The target is a GntR family transcriptional regulator from Actinomycetes, possibly a single domain of it. The site is a patch of helix and loop where charged side chains sit beside small nonpolar ones. The binder is a nanobody, numbered sequentially rather than by an antibody scheme.

Target: MREALQRLQTDGWVDLRPAQGAFVHTPTEEEADQLLAVRSVLETYSAKLAAEHATASDVKMLRKLQKAGEEALVTANVERLVKANADLHAAVAAIGRNKVLSEMIGLVDRRVRWYYTPIARPRSRDSWNEHAELVTAIADGDVERAGEVMHRHAEQTRQTYHDRKTTEGSTQSD

Starting design: DVQLVESGGGLVQPGGSLRLSCAASESIAEFNALAWYRQGPGEQRELVAVINSEGKPRYADSVKGRFTISRDNAKNMVYLLMSNLRPEDTAVYYCNRRNSDPWGQGTQVTVSS

Predicted complex (target, then binder):
């Protein structure tokens, strides 16, 4: 029990407060921004490595994952959209052939899903258009373009999160 | 240890055509992007055209509409058909996977009256 709670705290899911116990971690605006900024850096490098190392088989796999995401858009199924997004980003990281980077992205991704789920629907069409650009850049072996597209993709997601929080903060502020 | 060997260069007049060939020592079917680069006198090497594993080409703006890249996975060949050649197309042309070592010897294309 205690070891499981320590693991959840280390991963950012709970706060352990002396004499009060474990609480579900509620991220601050600053914490969310910092995490999304780190994600942007890691995913940008991941996309560059993928464009450098992708094989013909990797390109076929990315095209299948892109199609799955586009099908999820048609059904408007949020669970499928979240899964399709996670699958595509994980595949890009795996293609990059840097196990340390893939592990770091995995750690960040588990926390980012908390922030992505509320904006998965509003972002969905734009996100999958950006994924199509990314897959094309990787398929072309265009290292700099892949980085640029992924950077823009990550920053648009970050901006959409802030725009939602700003709107919520504005309606809740005095 | 894949070697890529360029051939087909030569001297042509402006407006002329040449077809460059790139022969691979091993199968190119699993390679993704394959590309032609060129390096003119005193210039840095620049991308000319790329063809990916899906057979889709992309071109530098300076050659779009005049050059055609193709690949033949069965023959382990990449081609660059150059039409309407201009003096500024004069360069050593190289075939490469990822703009990285090792580079072949290249093939000289000279466009002059």
């Amino acid at each position: 029990m205690r070891e499981a709670l320590q693991r959840l705290q280390t991963d950012g899911w709970v706060d352990l407060r002396p004499a009060q116990g474990a609480f579900v971690h509620t991220p601050t605006e600053e914490e969310a921004d910092q995490l999304l900024a780190v994600r942007s850096v890691l995913e940008t490098y991941s996309a560059k490595l993928a464009a450098e190392h992708a094989t013909a088989s990797d390109v076929k796999m990315l095209r299948k994952l892109q199609k799955a995401g586009e099908e999820a858009l048609v059904t408007a199924n949020v669970e499928r959209l979240v899964k399709a997004n996670a699958d595509l980003h994980a595949a890009v990281a795996a293609i990059g052939r840097n196990k340390v980077l893939s592990e770091m992205i995995g750690l960040v991704d588990r926390r980012v899903r908390w922030y992505y789920t509320p904006i998965a629907r509003p972002r969905s069409r734009d996100s999958w258009n950006e994924h199509a650009e990314l897959v094309t850049a990787i398929a072309d072996g265009d290292v700099e373009r892949a980085g640029e597209v992924m950077h823009r993709h990550a920053e648009q997601t970050r901006q959409t999160y802030h725009d939602r929080k700003t709107t919520e903060g504005s309606t809740q502020s005095d | 240890d894949v070697q890529l060997v360029e051939s087909g260069g030569g001297l042509v007049q402006p407006g002329g055509s040449l077809r460059l060939s790139c022969a691979a020592s091993e199968s190119i079917a699993e390679f993704n992007a394959l590309a032609w680069y060129r390096q003119g006198p005193g210039e840095q090497r620049e991308l000319v055209a790329v063809i990916n594993s899906e057979g889709k080409p992309r071109y530098a703006d300076s050659v779009k509409g005049r050059f055609t890249i193709s690949r033949d996975n069965a023959k382990n060949m990449v081609y660059l058909l150059m039409s309407n050649l201009r003096p500024e197309d004069t360069a050593v042309y190289y075939c490469n996977r990822r703009n990285s070592d090792p580079w072949g010897q290249g093939t000289q294309v000279t466009v002059s009256s």

Every structure and binding outcome here is computed; nothing has been measured. Each mutant is built from, and compared with, the working design, the best so far. Mutations always refer to the binder.

Q: In CDR1, N32 touches target T55 and A139 and hydrogen-bonds to the I138 and A139 backbone. In CDR2, E54 touches target V59 and salt-bridges R63. Would N32G+E54D be expected to raise or lower binding?

A: Lower it sharply, most likely. No reliable complex is predicted. Glycine removes the bonding amide and aspartate shortens the acid's reach; either could be responsible.

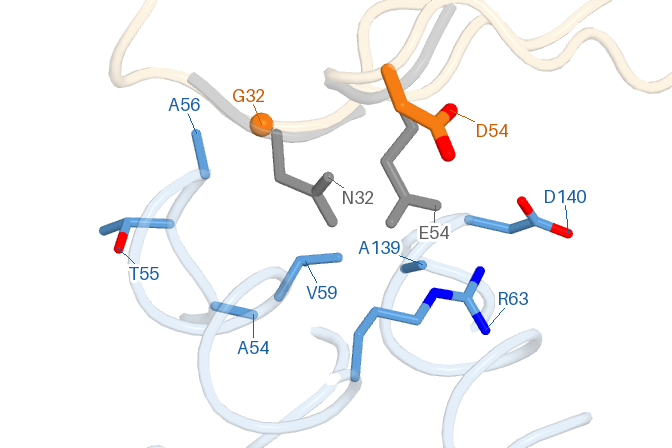
N32G+E54D overlaid on the earlier pose near target T55, R63 and A139, with old side chains gray, new ones orange and target residues blue. Dashes in these pictures mark polar contacts in a single prediction; the text goes by what most predictions agree on, which may be fewer bonds.

Q: In CDR1, E30 hydrogen-bonds to target T55, S57 and the A56 backbone, while F31 only grazes A56. Does E30D+F31L hurt predicted binding?

A: No, it helps, and this becomes the working design. D30 keeps just the backbone bond to target A56, and L31 still grazes that residue. The contacts do not explain the gain.

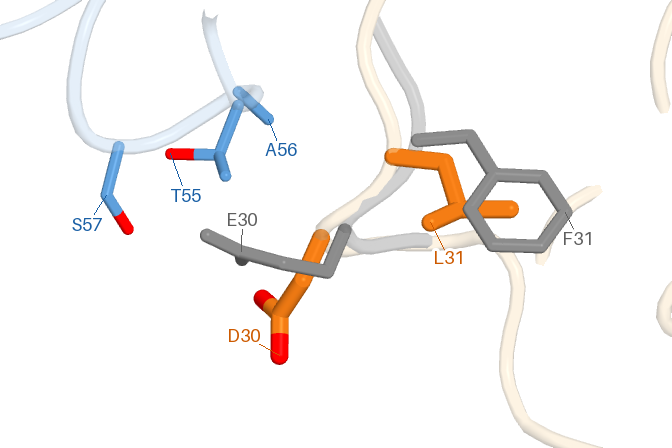
E30D+F31L beside target T55, A56 and S57.

Q: In CDR2, N52 touches target A139 and hydrogen-bonds to D140, and S53 rests on target A56. Might N52V+S53V be expected to bind more poorly?

A: Yes, much poorer binding is expected, with no dependable pose. Valine cannot make the side-chain hydrogen bond, and its branching may crowd either position.

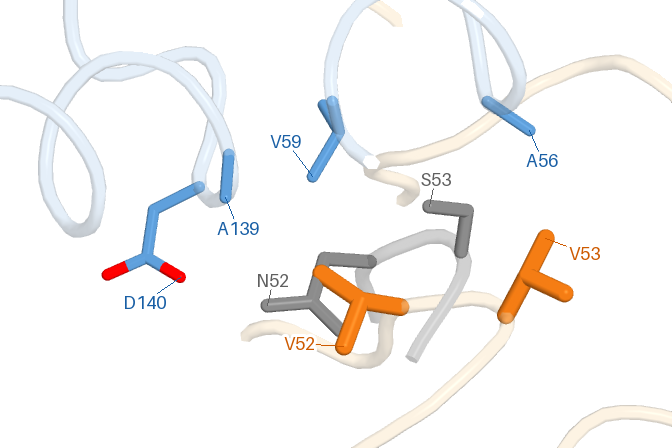
N52V+S53V near target A56, A139 and D140.

Q: E54 lies against target V59 and pairs with R63. Would the binder be predicted to bind better or worse after E54P?

A: Far worse, apparently; it finds no convincing placement. Proline offers little reach toward target R63 and restricts the backbone, which may distort CDR2.

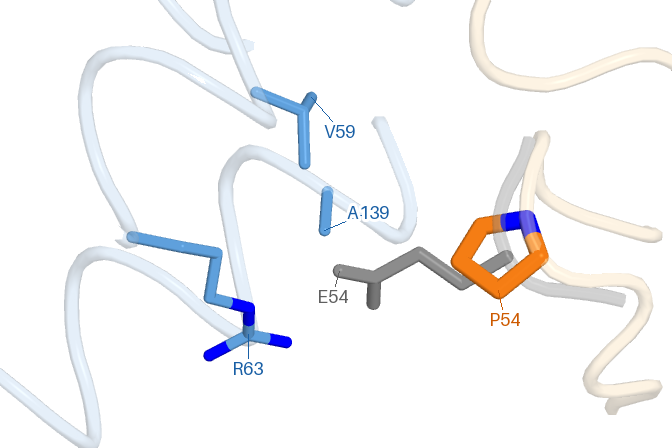
E54P overlaid on the earlier pose near target V59 and R63.

Q: N32 bonds to the target's I138 and A139 backbone, and R98, in CDR3, to its D140 and G141 backbone. Would N32S+R98G be expected to raise or lower binding?

A: Lower it greatly, most likely. The model cannot settle on a complex. Both replacements may be too short to reach these partners.

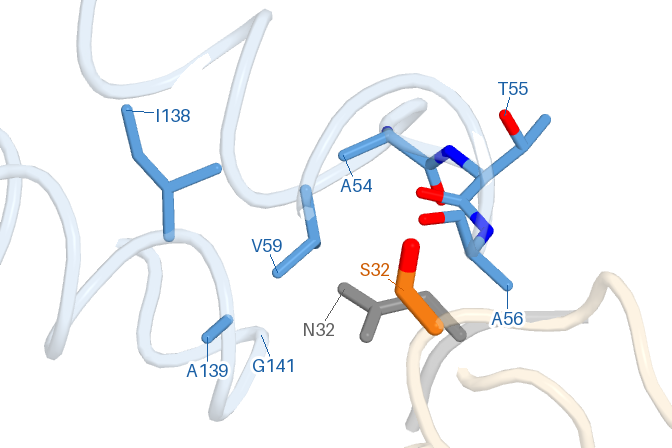
N32S overlaid on the earlier pose near target T55, I138 and A139.

Q: N52 bonds to target D140, and S53 sits against target A56. Does N52K+S53F hurt predicted binding?

A: Yes, badly, and no trustworthy pose emerges. Lysine could in principle pair with target D140, but its length, or the neighboring ring, may not fit.

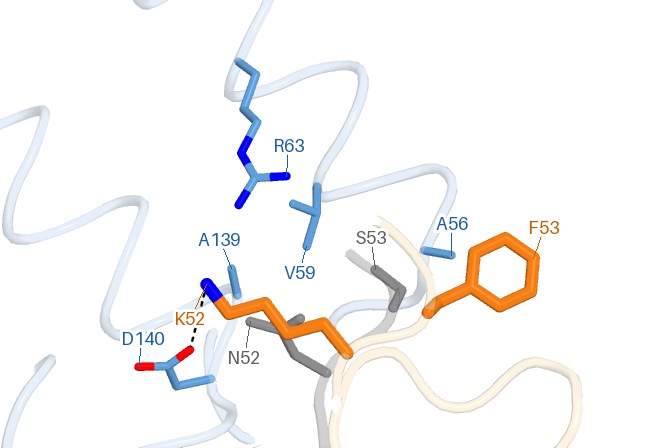
N52K+S53F near target A56, A139 and D140.

Q: N32 lies between target T55 and A139, and S53 touches target A56. Might N32F+S53F be expected to bind more poorly?

A: Yes, far poorer binding is expected, and the pose is uncertain. Two rings replace small polar groups, plausibly adding crowding while removing N32's hydrogen bonds.

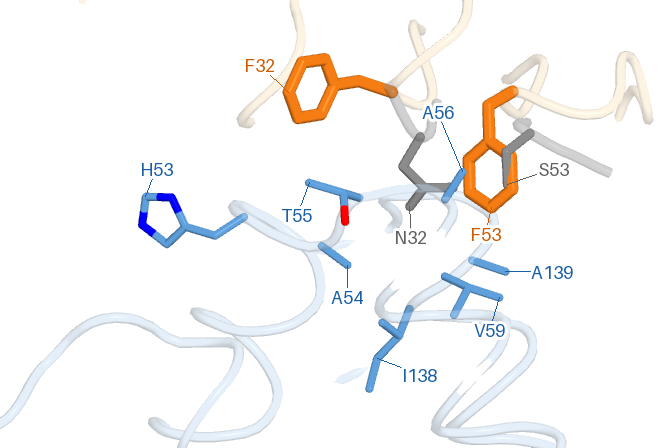
N32F+S53F near target T55, A56, I138 and A139.

Q: R98 rests on target G141 and bonds to the D140 and G141 backbone. Would the binder be predicted to bind better or worse after R98K?

A: Much worse, apparently. K98 keeps its contacts with target G141 but loses the D140 bond, and binder E54 leaves target V59. Positive charge alone seems insufficient, though these small changes hardly explain so large a drop.

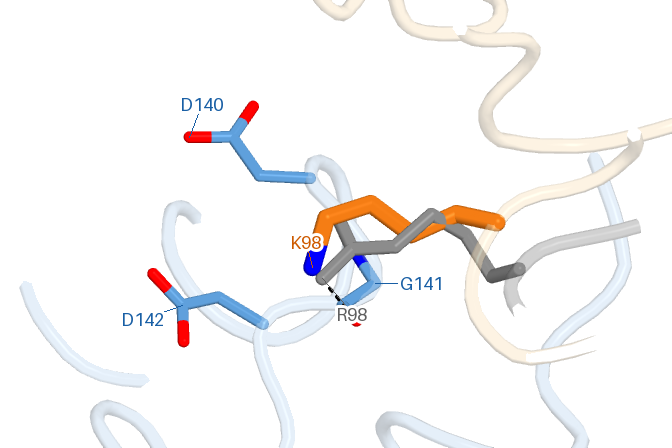
R98K beside target D140, G141 and D142.

Q: S53 touches target A56, while R98 bonds to the target's D140 and G141 backbone. Would S53Y+R98Q be expected to raise or lower binding?

A: Lower it, most likely. Y53 spreads over target A56, V59 and K60 and bonds to R63, and binder K56 gains a salt bridge to target D140. However, Q98 and N52 both lose their bonds to D140, which may outweigh the additions.

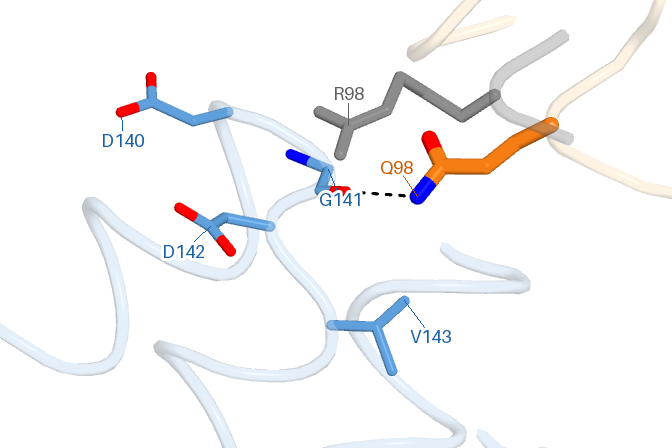
R98Q beside target D140, G141 and D142.

Q: N32 bonds to the target's I138 and A139 backbone, and neighboring A33 skims target A139 to G141. Does N32Q+A33V hurt predicted binding?

A: Yes, it hurts. Q32 reaches target A56 and V59 but loses the I138 bond, while V33 adds little. The salt bridge to target D140 passes from binder R58 to K56. The longer amide may shift the fit, though valine could contribute.

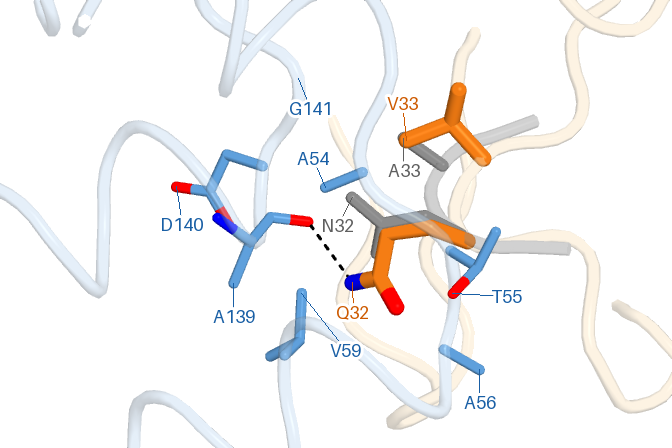
N32Q+A33V near target A56, V59, A139 and D140.

Q: E54 pairs with target R63, and R98 bonds to the target's D140 and G141 backbone. Might E54Y+R98N be expected to bind more poorly?

A: Yes, much poorer binding is expected. With no credible pose and two charged contacts altered at once, the cause remains unclear.

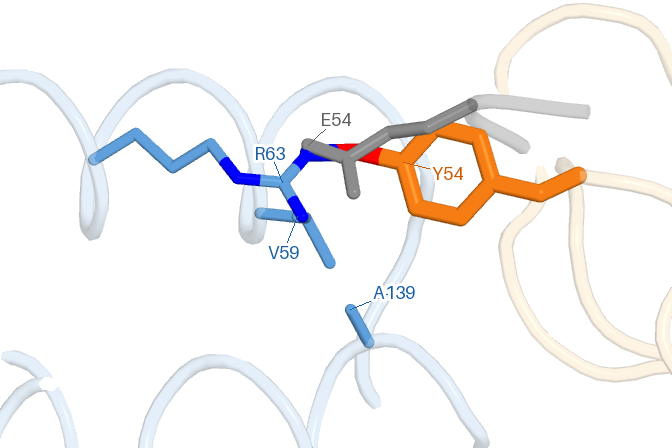
E54Y near target V59, R63 and A139.

Q: N32 and N52 both touch target A139, bonding to the backbone there and to D140, respectively. Would the binder be predicted to bind better or worse after N32F+N52Y?

A: Far worse, apparently, with no reliable complex. Two aromatic rings probably overfill a space that suits compact amides.

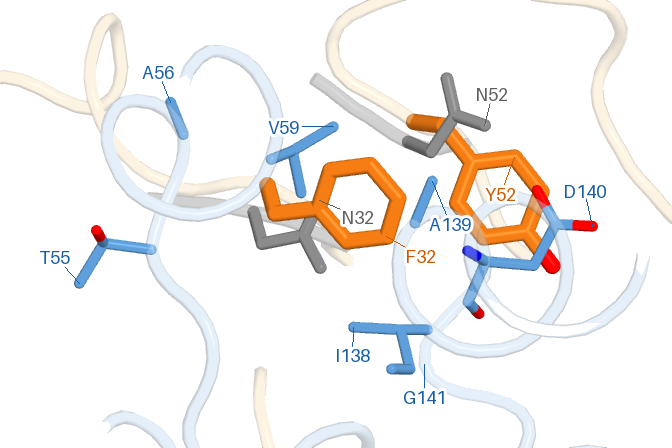
N32F+N52Y overlaid on the earlier pose near target I138, A139 and D140.

Q: In CDR1, A29 and L31 each just brush target A56. Would A29S+L31F be expected to raise or lower binding?

A: Lower it, most likely. Both still only brush A56, and D30 gains a bond to the target's S57 backbone, so contacts do not explain the loss. Restoring F31 may affect the loop's shape, but so may S29.

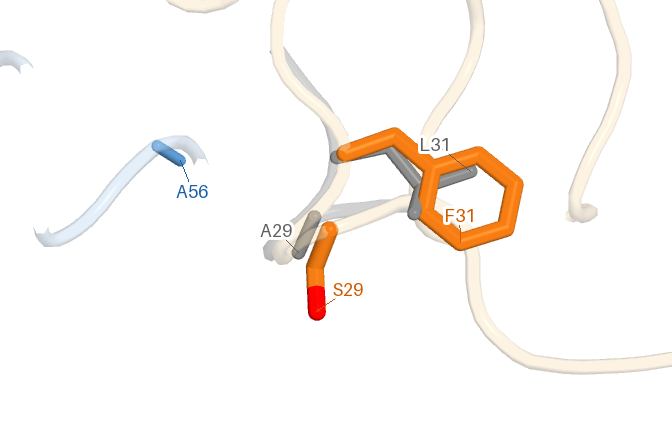
A29S+L31F beside target A56.

Q: R98 lies on target G141, bonding to its backbone and that of D140. Does R98L hurt predicted binding?

A: No, it helps, and the working design takes on L98. Leucine nestles against target E52 and G141. Binder N52 trades its bond to target D140 for the A139 backbone, N32 loses its I138 bond, and D30 gains one to S57. Given lysine's result, nonpolar packing may serve here better than a partial imitation of arginine.

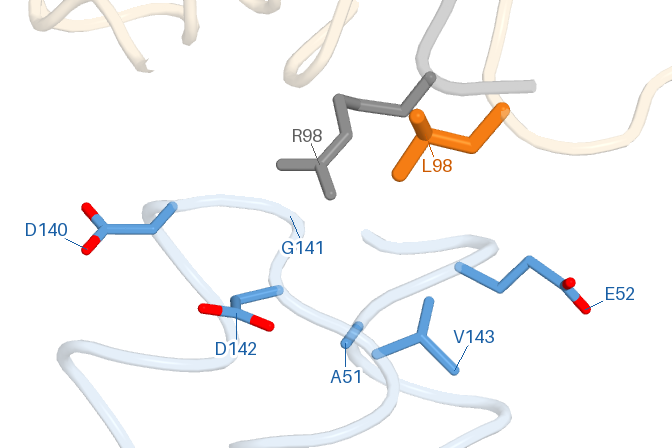
R98L beside target E52, D140 and G141.

Q: S53 rests on target A56, and E54 forms a salt bridge with target R63. Might S53A+E54W be expected to bind more poorly?

A: No; it should bind better, and both mutations join the working design. W54 covers target A56, V59, K60 and R63, A53 scarcely touches A56, and N32 regains its bond to target I138. The broad ring plausibly repays the lost salt bridge by lying on nonpolar side chains and the stems of basic ones, although alanine's share is unknown.

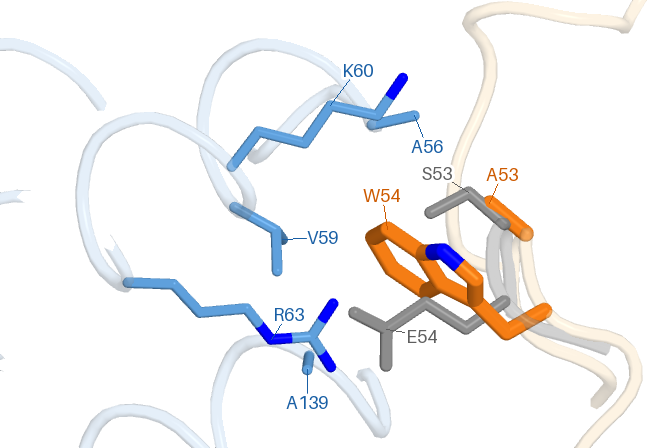
S53A+E54W beside target A56, V59, K60 and R63.

Q: L98 sits against target E52 and G141. Would the binder be predicted to bind better or worse after L98I?

A: Neither; it should be similar, so L98 stays. I98 touches target E52 but not G141, suggesting that the exact shape of this nonpolar side chain matters little.

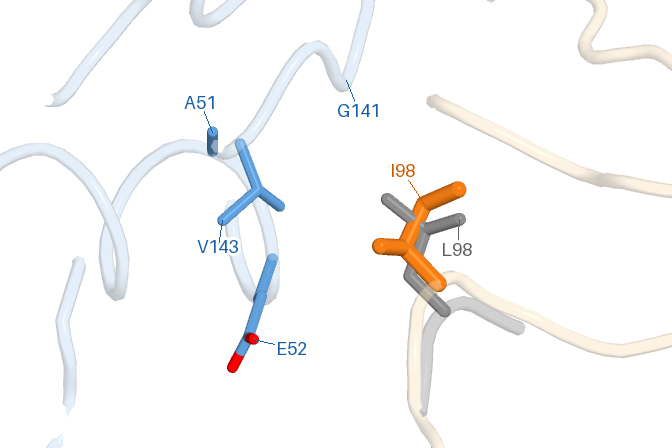
L98I near target E52 and G141.

Q: D30 hydrogen-bonds to target S57 and the A56 backbone, while V50, in CDR2, hardly reaches target D140. Would D30I+V50H be expected to raise or lower binding?

A: Lower it sharply, most likely, leaving no dependable pose. Isoleucine lacks the carboxylate to bond with target S57, and histidine may crowd its neighbors; their effects cannot be separated.

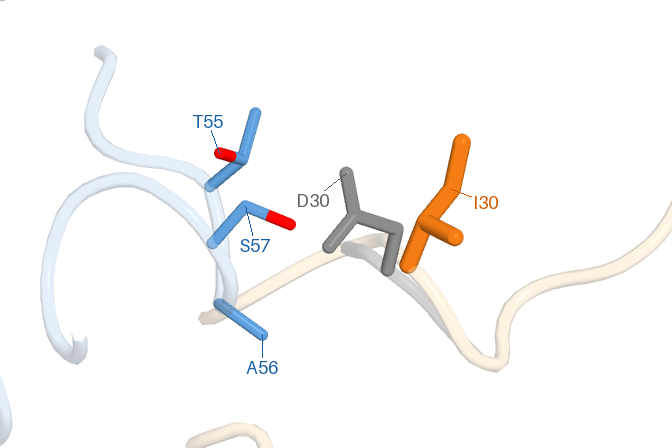
D30I overlaid on the earlier pose near target T55, A56 and S57.

The best design overall carries E30D+F31L+S53A+E54W+R98L. It is predicted to bind far better than the start, with a confidently modelled interface.

Final design: DVQLVESGGGLVQPGGSLRLSCAASESIADLNALAWYRQGPGEQRELVAVINAWGKPRYADSVKGRFTISRDNAKNMVYLLMSNLRPEDTAVYYCNRLNSDPWGQGTQVTVSS

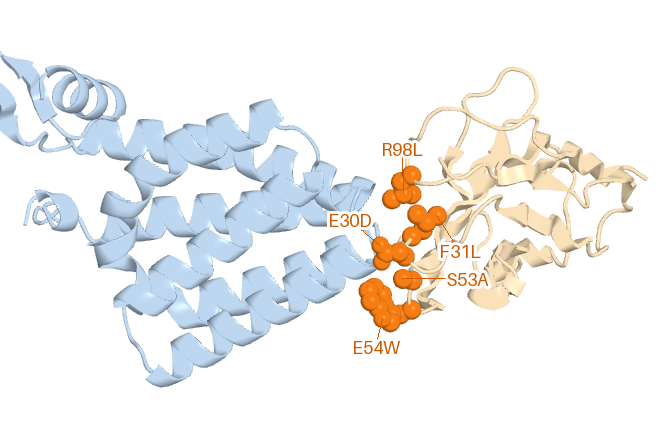
The whole final complex, with the target pale blue, the binder pale orange and side chains that differ from the start as orange spheres.

For this target, the predictions favor compact polar side chains at the center of the interface. Binder D30 bonds to target A56 and S57, N32 to the target's I138 and A139 backbone, and N52 to its A139 backbone. Further polar contacts join binder K56 to target D140, R58 to the target's D140 and G141 backbone, and N99 to target E52.

On the flanks they favor packing: tryptophan at binder position 54, beside a small residue at 53, to cover target A56 to R63, and leucine or isoleucine at 98 against target E52. They disfavor proline at 54 and lysine at 98. Replacing N32 or N52, or putting a large ring at 53, also looks unwise, though those mutations appear only in pairs.